A phenylalanine in a loop of bacterial ribosome-binding factor A offers a binder a broad, greasy ring to lean against. Around it lie other aromatic side chains, a stretch of strand and a helix rich in charged residues. Here a 65-residue minibinder with two helices is mutated against that surface. The structures are models, and computation alone decides whether a mutation strengthens, weakens or maintains binding.

Target sequence: MPLLKRSEQLEKSLIREINNIIYRKINDPRIKFVTITRIKVSSDLRYADIFVTIFNDKAQQIKTLKGLKSATKFIRGELGKDIKLRYVPNIKFIIDEDLERQYKLLNIITEVNEQQSNLKKDKNNE

Starting binder: DILRDLRLALYALRKALAKVEKEAEKKGISKKKKERLEKLIERMIEAVLDLQDIIFDVKAEEKQQ

Computed backbone of the complex, before any changes:
Amino acid sequence: MPLLKRSEQLEKSLIREINNIIYRKINDPRIKFVTITRIKVSSDLRYADIFVTIFNDKAQQIKTLKGLKSATKFIRGELGKDIKLRYVPNIKFIIDEDLERQYKLLNIITEVNEQQSNLKKDKNNE
Amino acid sequence: DILRDLRLALYALRKALAKVEKEAEKKGISKKKKERLEKLIERMIEAVLDLQDIIFDVKAEEKQQ
């Protein structure tokens, strides 16, 4: 197995740990329906961009991002309890717009195909 | 591309998880149904985490090439 870069090793650990903290340890009612999609850690390991999807409308997405920002100290504190992490980076939460666009495109293609199939089916039945 | 398909599957799984979570929060839901949904939620969380690990490993292997 080739060696991962230190930043990539940290990204892997952070994805699982931060998801666990968000799903199981946060009680802020604003922080709901959040999934971490990827993490980008700086080469010096001091900063981490945490990309998320929030499966809610835009108004709720804004509230959830504010909740995540206010929970940053708590999340870093929980990460610091993990003996595998000698250094806890500064974290920042960012909407993963690229993944959301890809999924929206897939849904549009599926809906068009279903409409074409339903239209074809309706003609045959009549 | 296997990596792209796995990422789309993960997105769909995360969306389904959010829907199950919303169902478990509905008013008037029976205690028995809520408990069943909460158990499903735990299993889905583990599946999300495992699929993310697999995607990360596949991505790392592609960088070797």
């Amino acid at each position: 197995m080739p060696l991962l870069k230190r930043s990539e090793q940290l990204e892997k650990s952070l994805i699982r740990e931060i998801n666990n903290i968000i799903y199981r340890k946060i009680n802020d009612p604003r922080i709901k329906f959040v999934t971490i999609t990827r993490i980008k850690v700086s080469s010096d390991l001091r900063y981490a961009d945490i990309f998320v999807t929030i499966f809610n409308d835009k108004a709720q997405q804004i509230k959830t991002l504010k909740g995540l920002k206010s929970a940053t100290k708590f999340i870093r504190g929980e990460l610091g309890k993990d003996i595998k992490l000698r250094y806890v980076p500064n974290i920042k939460f960012i909407i993963d717009e690229d993944l959301e666009r890809q999924y929206k495109l897939l849904n549009i293609i599926t809906e068009v195909n279903e409409q074409q199939s339903n239209l074809k089916k309706d003609k045959n039945n009549e | 591309d296997i990596l792209r398909d796995l990422r789309l599957a993960l997105y769909a799984l995360r969306k389904a998880l959010a829907k199950v979570e919303k169902e478990a929060e509905k008013k008037g839901i029976s205690k028995k149904k809520k408990e069943r949904l909460e158990k499903l939620i735990e299993r889905m969380i583990e599946a999300v985490l495992d699929l993310q690990d697999i995607i990360f490993d596949v991505k790392a292997e592609e960088k070797q090439q």

The binder's first helix lies across that phenylalanine, the target's F55, and its neighbors F33 and Y103. The second follows the target helix bearing E8, K12, R16 and R24. Each variant is built on and compared with the reference, the best design so far. Mutations always refer to the binder.

What does E42W do in the second helix?

Prediction: The mutation is computed to be unfavorable. Binder E42 forms a salt bridge with the target's R24, and tryptophan replaces that negative charge with a bulky neutral ring. Losing the pairing may be the cost, although the variant cannot be placed reliably on the target.

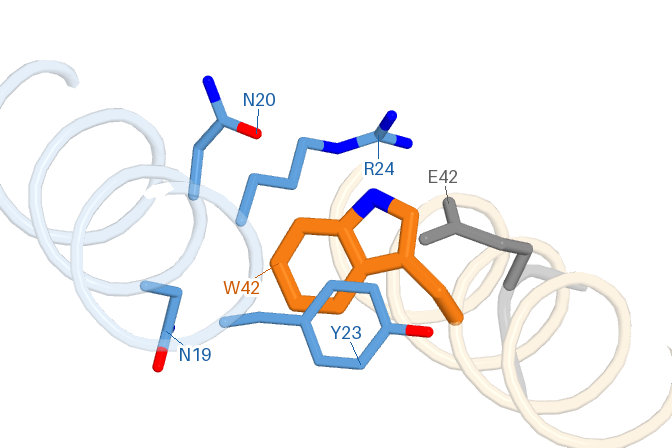
E42W beside target N19, N20, Y23 and R24, with the old side chain in gray, the new one in orange and target residues in blue. The close-ups each come from a single predicted structure, whose polar contacts are dashed; the description keeps to bonds found in a majority of the models.

How does K15M+D50N+K63Y compare?

Prediction: It comes out about level with the reference, which stays. Binder K15 rests on target F55 and Y103, while D50 pairs with target R16 and K63 with target E8. All three lose their charge, hinting that these charges are dispensable, but the model is too uncertain to show what replaces their contacts.

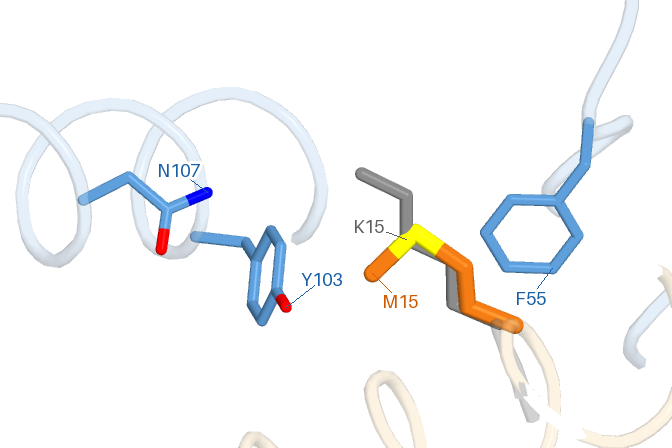
K15M with target F55, Y103 and N107.

What about A12S in the first helix?

Prediction: By the score, this variant is inferior. Binder A12 only grazes the target's Y103. Serine is more polar and less inclined to form a helix, but with no dependable pose, such a faint contact does little to explain the loss.

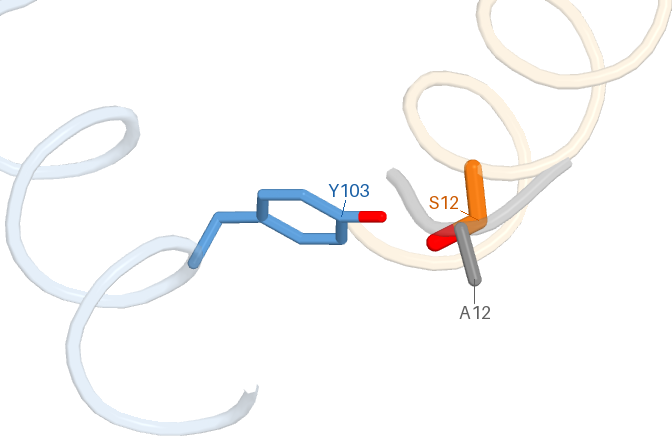
A12S next to target Y103.

What happens with L17Y+E21R+E25R?

Prediction: The combination is computed to be unfavorable. In the reference, binder L17 lies against target Y23, E21 against F33, and E25 makes a salt bridge with K32. Arginine at position 25 would face a like charge, which is a plausible penalty. The binding mode is unresolved, though, and any of the three could be responsible.

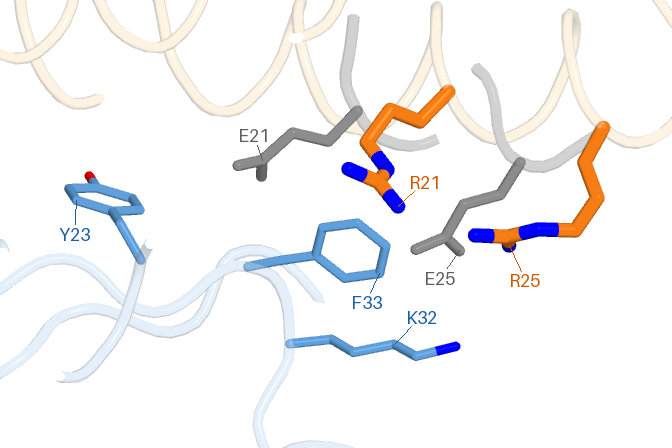
E25R and E21R, with the variant overlaid on the earlier design's pose, near target Y23, K32 and F33.

What is the effect of F56H?

Prediction: Histidine is inferior to phenylalanine by the score. Binder F56 covers the target's L4 and lies along E8 and K12, whose side chains have nonpolar stems. A smaller, more polar ring probably suits that surface less well, though its position cannot be pinned down.

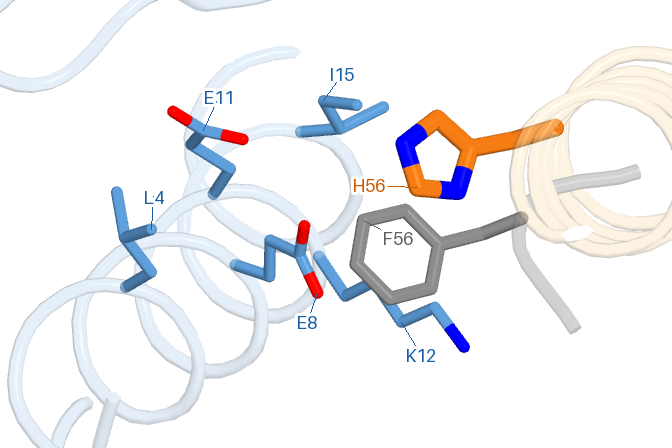
F56H among target L4, E8, E11, K12 and I15.

And L49R, in the middle of the second helix?

Prediction: This substitution is computed to be unfavorable. Binder L49 nestles against target R16 and N19, with a backbone hydrogen bond to R16. No trustworthy pose emerges for the variant, but a positive charge so near R16 would be expected to meet repulsion.

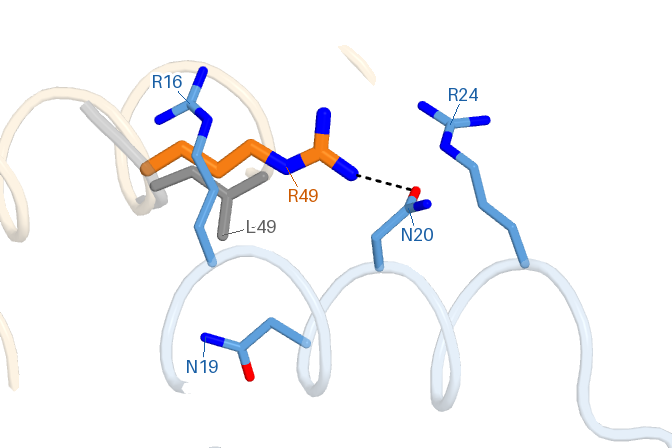
L49R with target R16, N19, N20 and R24.

How does Y11H+L49K+F56A fare?

Prediction: The score places it below the reference. Binder Y11 sits among target F55, L99 and Y103, and histidine offers them less surface. Meanwhile, position 49 again brings a positive charge toward target R16, and position 56 loses its ring beside target L4. Each could hurt, and the uncertain model cannot separate them.

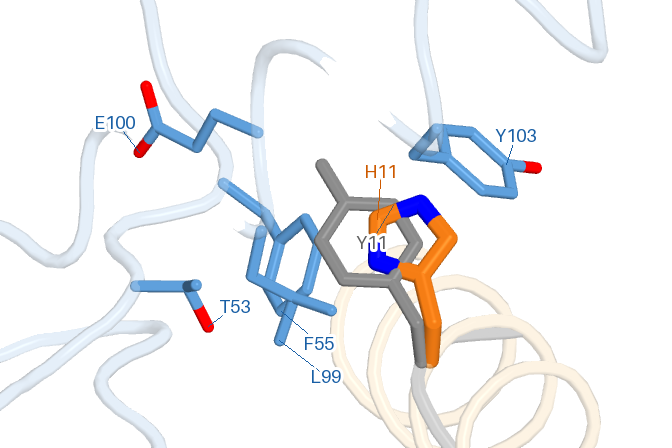
Y11H, with the variant overlaid on the earlier design's pose, among target T53, F55, L99, E100 and Y103.

What comes of A18I+E25D+A60V?

Prediction: Together these are computed to be unfavorable. Binder A18 fits against target F33 and F55, where a branched isoleucine may be too large. Aspartate shortens the reach of binder position 25 toward target K32, and valine replaces an alanine that just brushes target L4. Without a settled pose, these remain possibilities.

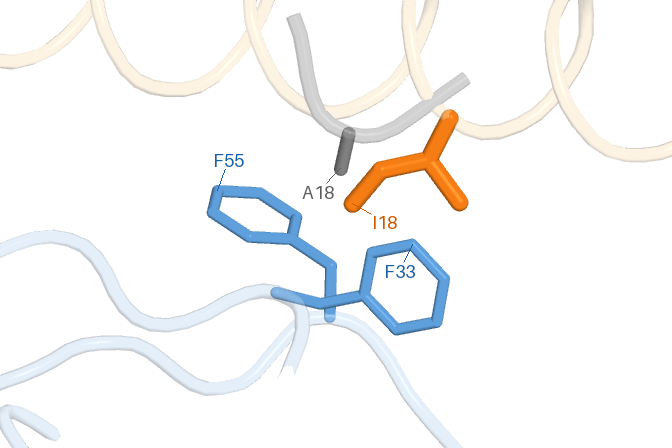
A18I beside target F33 and F55.

What does K19E+E21Q+A60M bring?

Prediction: This variant is superior by the score and becomes the reference. Where alanine hardly reached the target's L4, binder M60 now packs against P2, L4 and E8. Nearby, binder E61 meets target P2, and Q64 hydrogen-bonds to the backbone of target L3.

Binder Q21 keeps the contact with target F33, and position 19 makes no lasting contact before or after. The long, flexible methionine is thus the most visible explanation, but it is never tested alone. All three mutations carry forward.

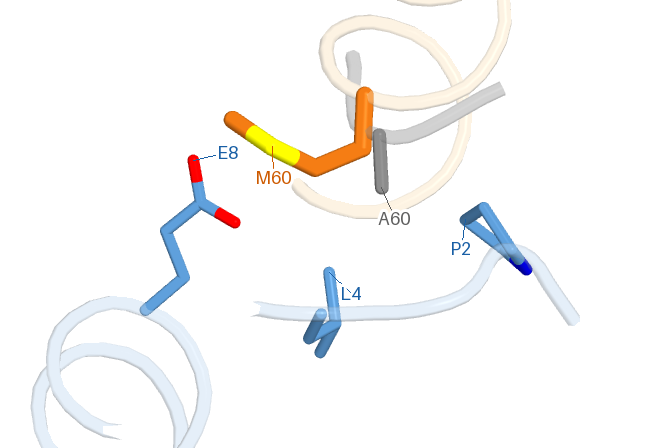
A60M with target P2, L4 and E8.

What follows from E42D+E46N+D50N?

Prediction: The result is computed to be roughly neutral, and the reference is retained. Binder D42 keeps the salt bridge to target R24 and adds a backbone hydrogen bond. N46 trades salt bridges with target R16 and R24 for a hydrogen bond to R24, while N50 almost loses touch with R16.

Elsewhere, binder K59 pairs with target E11, and D53 slips off target K12. Gains may offset losses, or these exposed charge pairs may each contribute little.

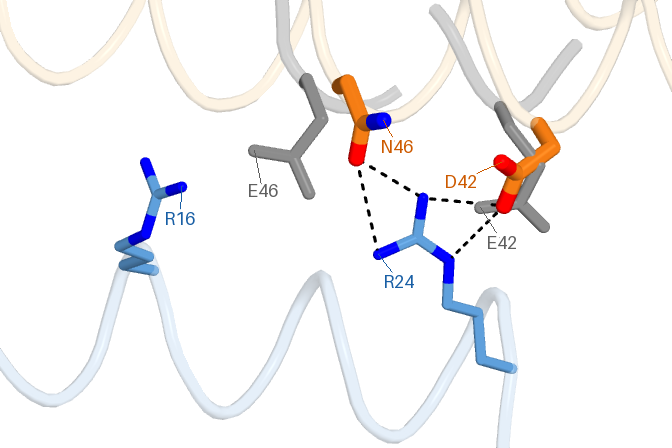
E46N and E42D facing target R16 and R24.

What does R14Q do in the first helix?

Prediction: Glutamine is computed to be favorable, so R14Q joins the reference. It preserves the hydrogen bond to target T35 and the packing on T35 and F55, but gives up arginine's contacts with T37 and the backbone of I36. Binder D53 also leaves target K12.

In return, binder L8 reaches target Q102, Y11 reaches E100, and E25 reaches F33. A shorter side chain may let the whole helix settle more comfortably.

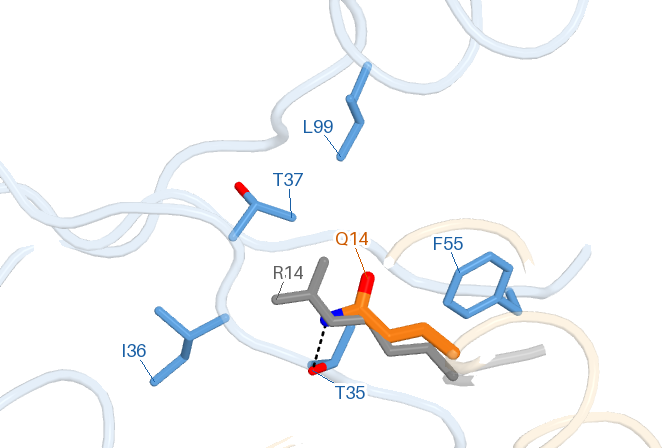
R14Q with target T35, I36, T37, F55 and L99.

Does L40I make a difference?

Prediction: The score is essentially unchanged, and leucine stays. Neither side chain at binder position 40 keeps contact with the target, so little effect is expected from exchanging such similar residues.

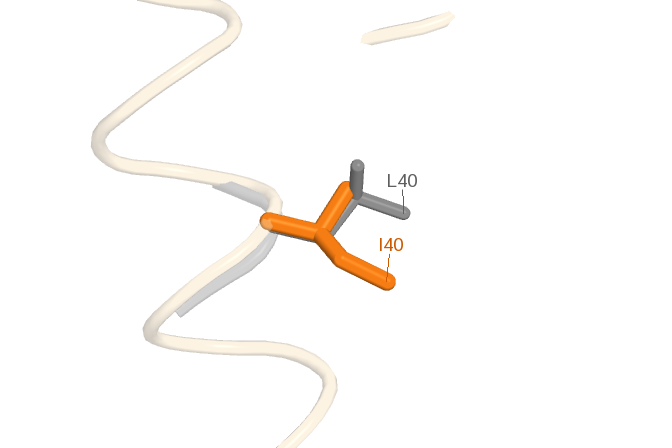
L40I, with no target residue close enough to draw.

What about Q14A?

Prediction: Alanine is far superior by the score, giving a new reference. The hydrogen bond to target T35 disappears, yet the methyl group still packs against T35 and F55. Binder R7 gains a salt bridge with target D96, Y11 reaches target T53, and K59 pairs with target E11.

From arginine to glutamine to alanine, each shortening improves the prediction. The likely lesson is that room for the surrounding helix is worth more here than a hydrogen bond. Alanine's strong preference for helices may also help.

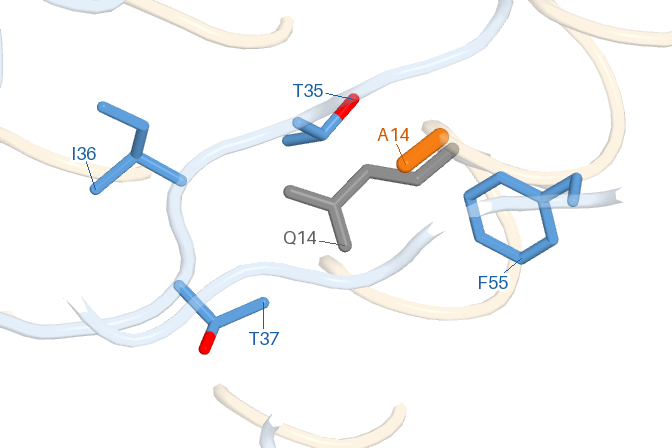
Q14A beside target T35, I36, T37 and F55.

How does A14I+F56R+D57E turn out?

Prediction: It is computed to be strongly unfavorable. Binder I14 still touches target T35 and F55, but R7 moves away from target D96 and R38, and Y11 loses T53, as though added bulk displaces the helix. Binder L8 does pick up target L106.

On the second helix, R56 forms a salt bridge with target E11 in place of phenylalanine's packing across L4, E8, E11 and K12. Binder E57 scarcely meets target K12, aspartate's former salt-bridge partner. Both helices lose contacts, so no single mutation can take the blame.

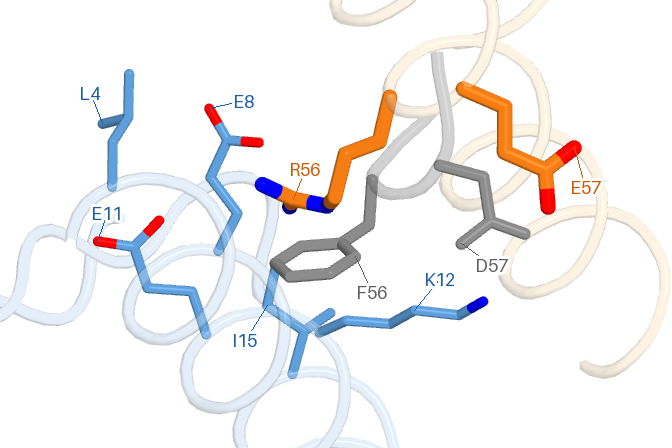
F56R and D57E with target L4, E8, E11, K12 and I15.

What happens with the charge reversal K22E?

Prediction: Glutamate is inferior by the score. It still lies against target F33 but cannot donate the hydrogen bond that lysine makes to the backbone of F55. Binder E25 also loses its packing on target K32 and F33, and Q52 its hydrogen bond to target N19. Lysine seems to help hold the binder in register.

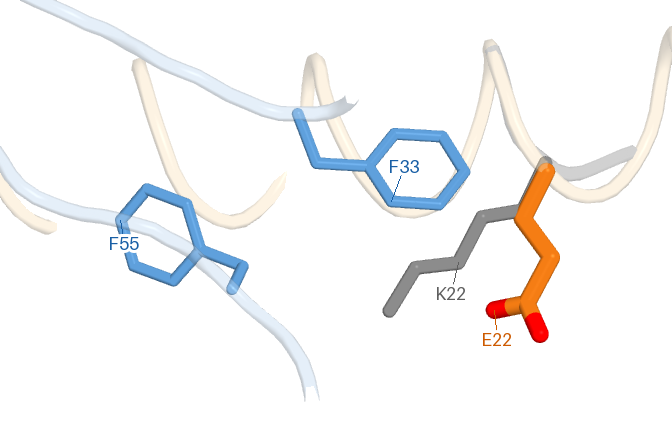
K22E next to target F33 and F55.

What is the effect of R7A?

Prediction: The change is computed to be highly unfavorable. Binder R7 pairs with target D96 and rests on L99, and alanine can neither supply the charge nor match the reach. Those contacts apparently outweigh arginine's closeness to the positive target R38, although the variant's own pose is unreliable.

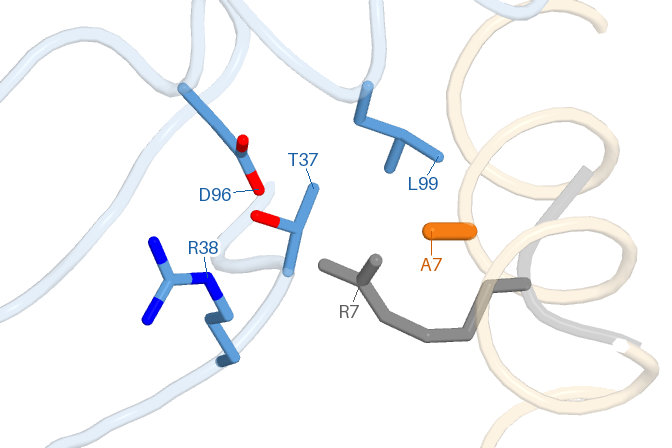
R7A, with the variant overlaid on the earlier design's pose, near target T37, R38, D96 and L99.

How does L49F compare?

Prediction: The two residues are about equal by the score, so leucine remains. Binder L49 contacts target R16 and N19, whereas the ring lies against N19, N20 and Y23. Binder D50 loses its salt bridge to target R16. Given the earlier arginine result, this position appears to accept different hydrophobic shapes more readily than a positive charge.

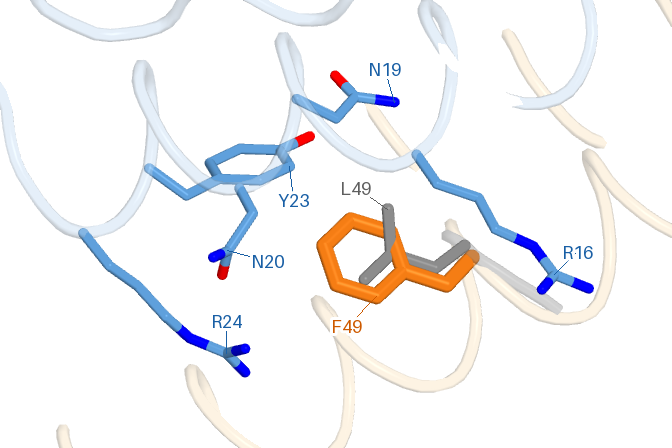
L49F among target R16, N19, N20, Y23 and R24.

What does A12S do on the current reference?

Prediction: This time it is computed to be about neutral, and alanine is kept. Binder A12 now packs against target Y103, while serine only skims it. The same mutation was unfavorable in the starting design, so its effect depends on context, perhaps because the improved interface can absorb a small loss.

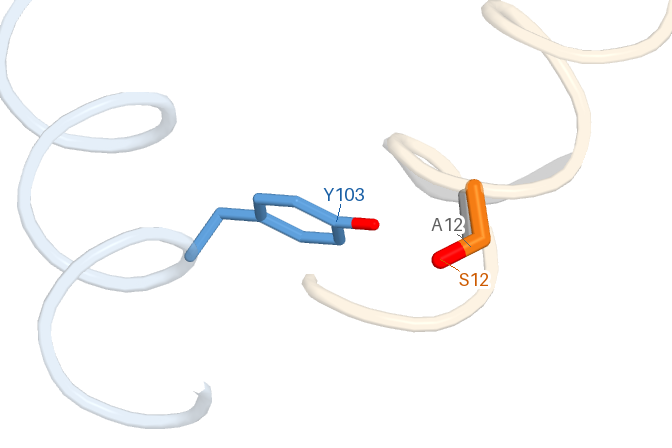
A12S beside target Y103.

And V48F in the second helix?

Prediction: The variant is markedly inferior by the score. Binder V48 rests on target Y23, but phenylalanine instead reaches T35 and I36. Binder A12 loses target Y103, L17 loses Y23, and E46 loses its salt bridge to R24. Such scattered losses suggest that the ring wedges the partners apart.

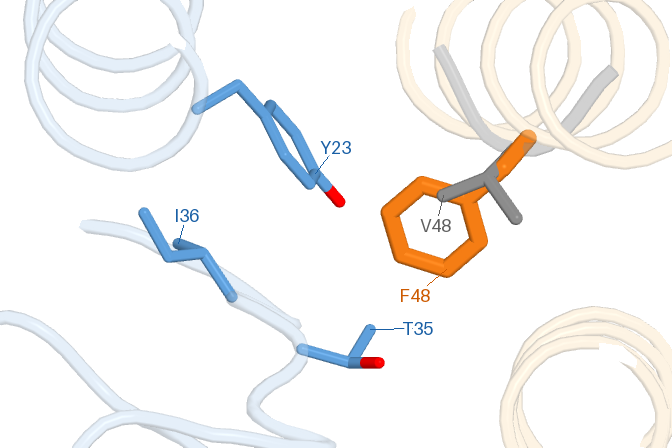
V48F with target Y23, T35 and I36.

The best design overall is the reference established by Q14A. It carries R14A+K19E+E21Q+A60M relative to the start, is far superior by the score, and has a confidently modelled interface.

Final binder: DILRDLRLALYALAKALAEVQKEAEKKGISKKKKERLEKLIERMIEAVLDLQDIIFDVKMEEKQQ

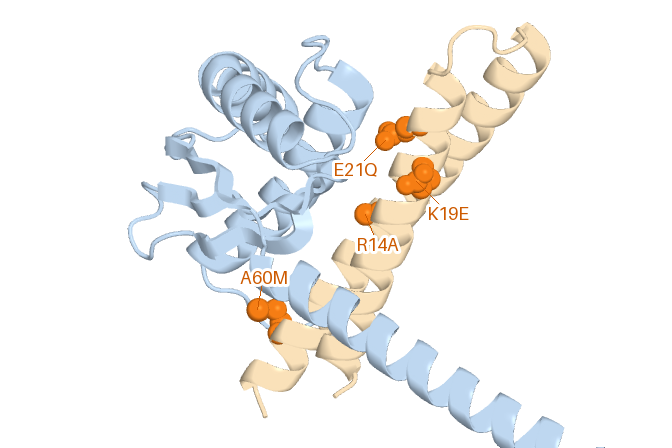
The final complex, with the target in pale blue, the binder in pale orange and side chains that differ from the start as orange spheres.

On the first helix, the predictions favor small side chains facing the target's central aromatic surface, flanked by longer ones. Alanine is the best residue tried at binder position 14, against target T35 and F55. A18 may follow the same rule, though it is only changed in combination, as is Y11, which packs among target T53, F55, L99 and Y103. Binder R7 supplies a positive charge for target D96, and K22 a hydrogen-bond donor for the backbone of target F55.

On the second helix, they favor a compact V48 against target Y23, leucine or phenylalanine at position 49, and phenylalanine at 56 over target L4. Methionine at 60 extends that packing as part of a favorable combination. Acidic binder residues complement target R16 and R24, and position 42 accepts aspartate or glutamate, while the charges at 46 and 50 appear negotiable.

The changes to avoid, by these predictions, are bulk at binder positions 14 and 48, tryptophan at 42, a positive charge at 49, a smaller or more polar residue at 56, and loss of the basic side chains at 7 and 22.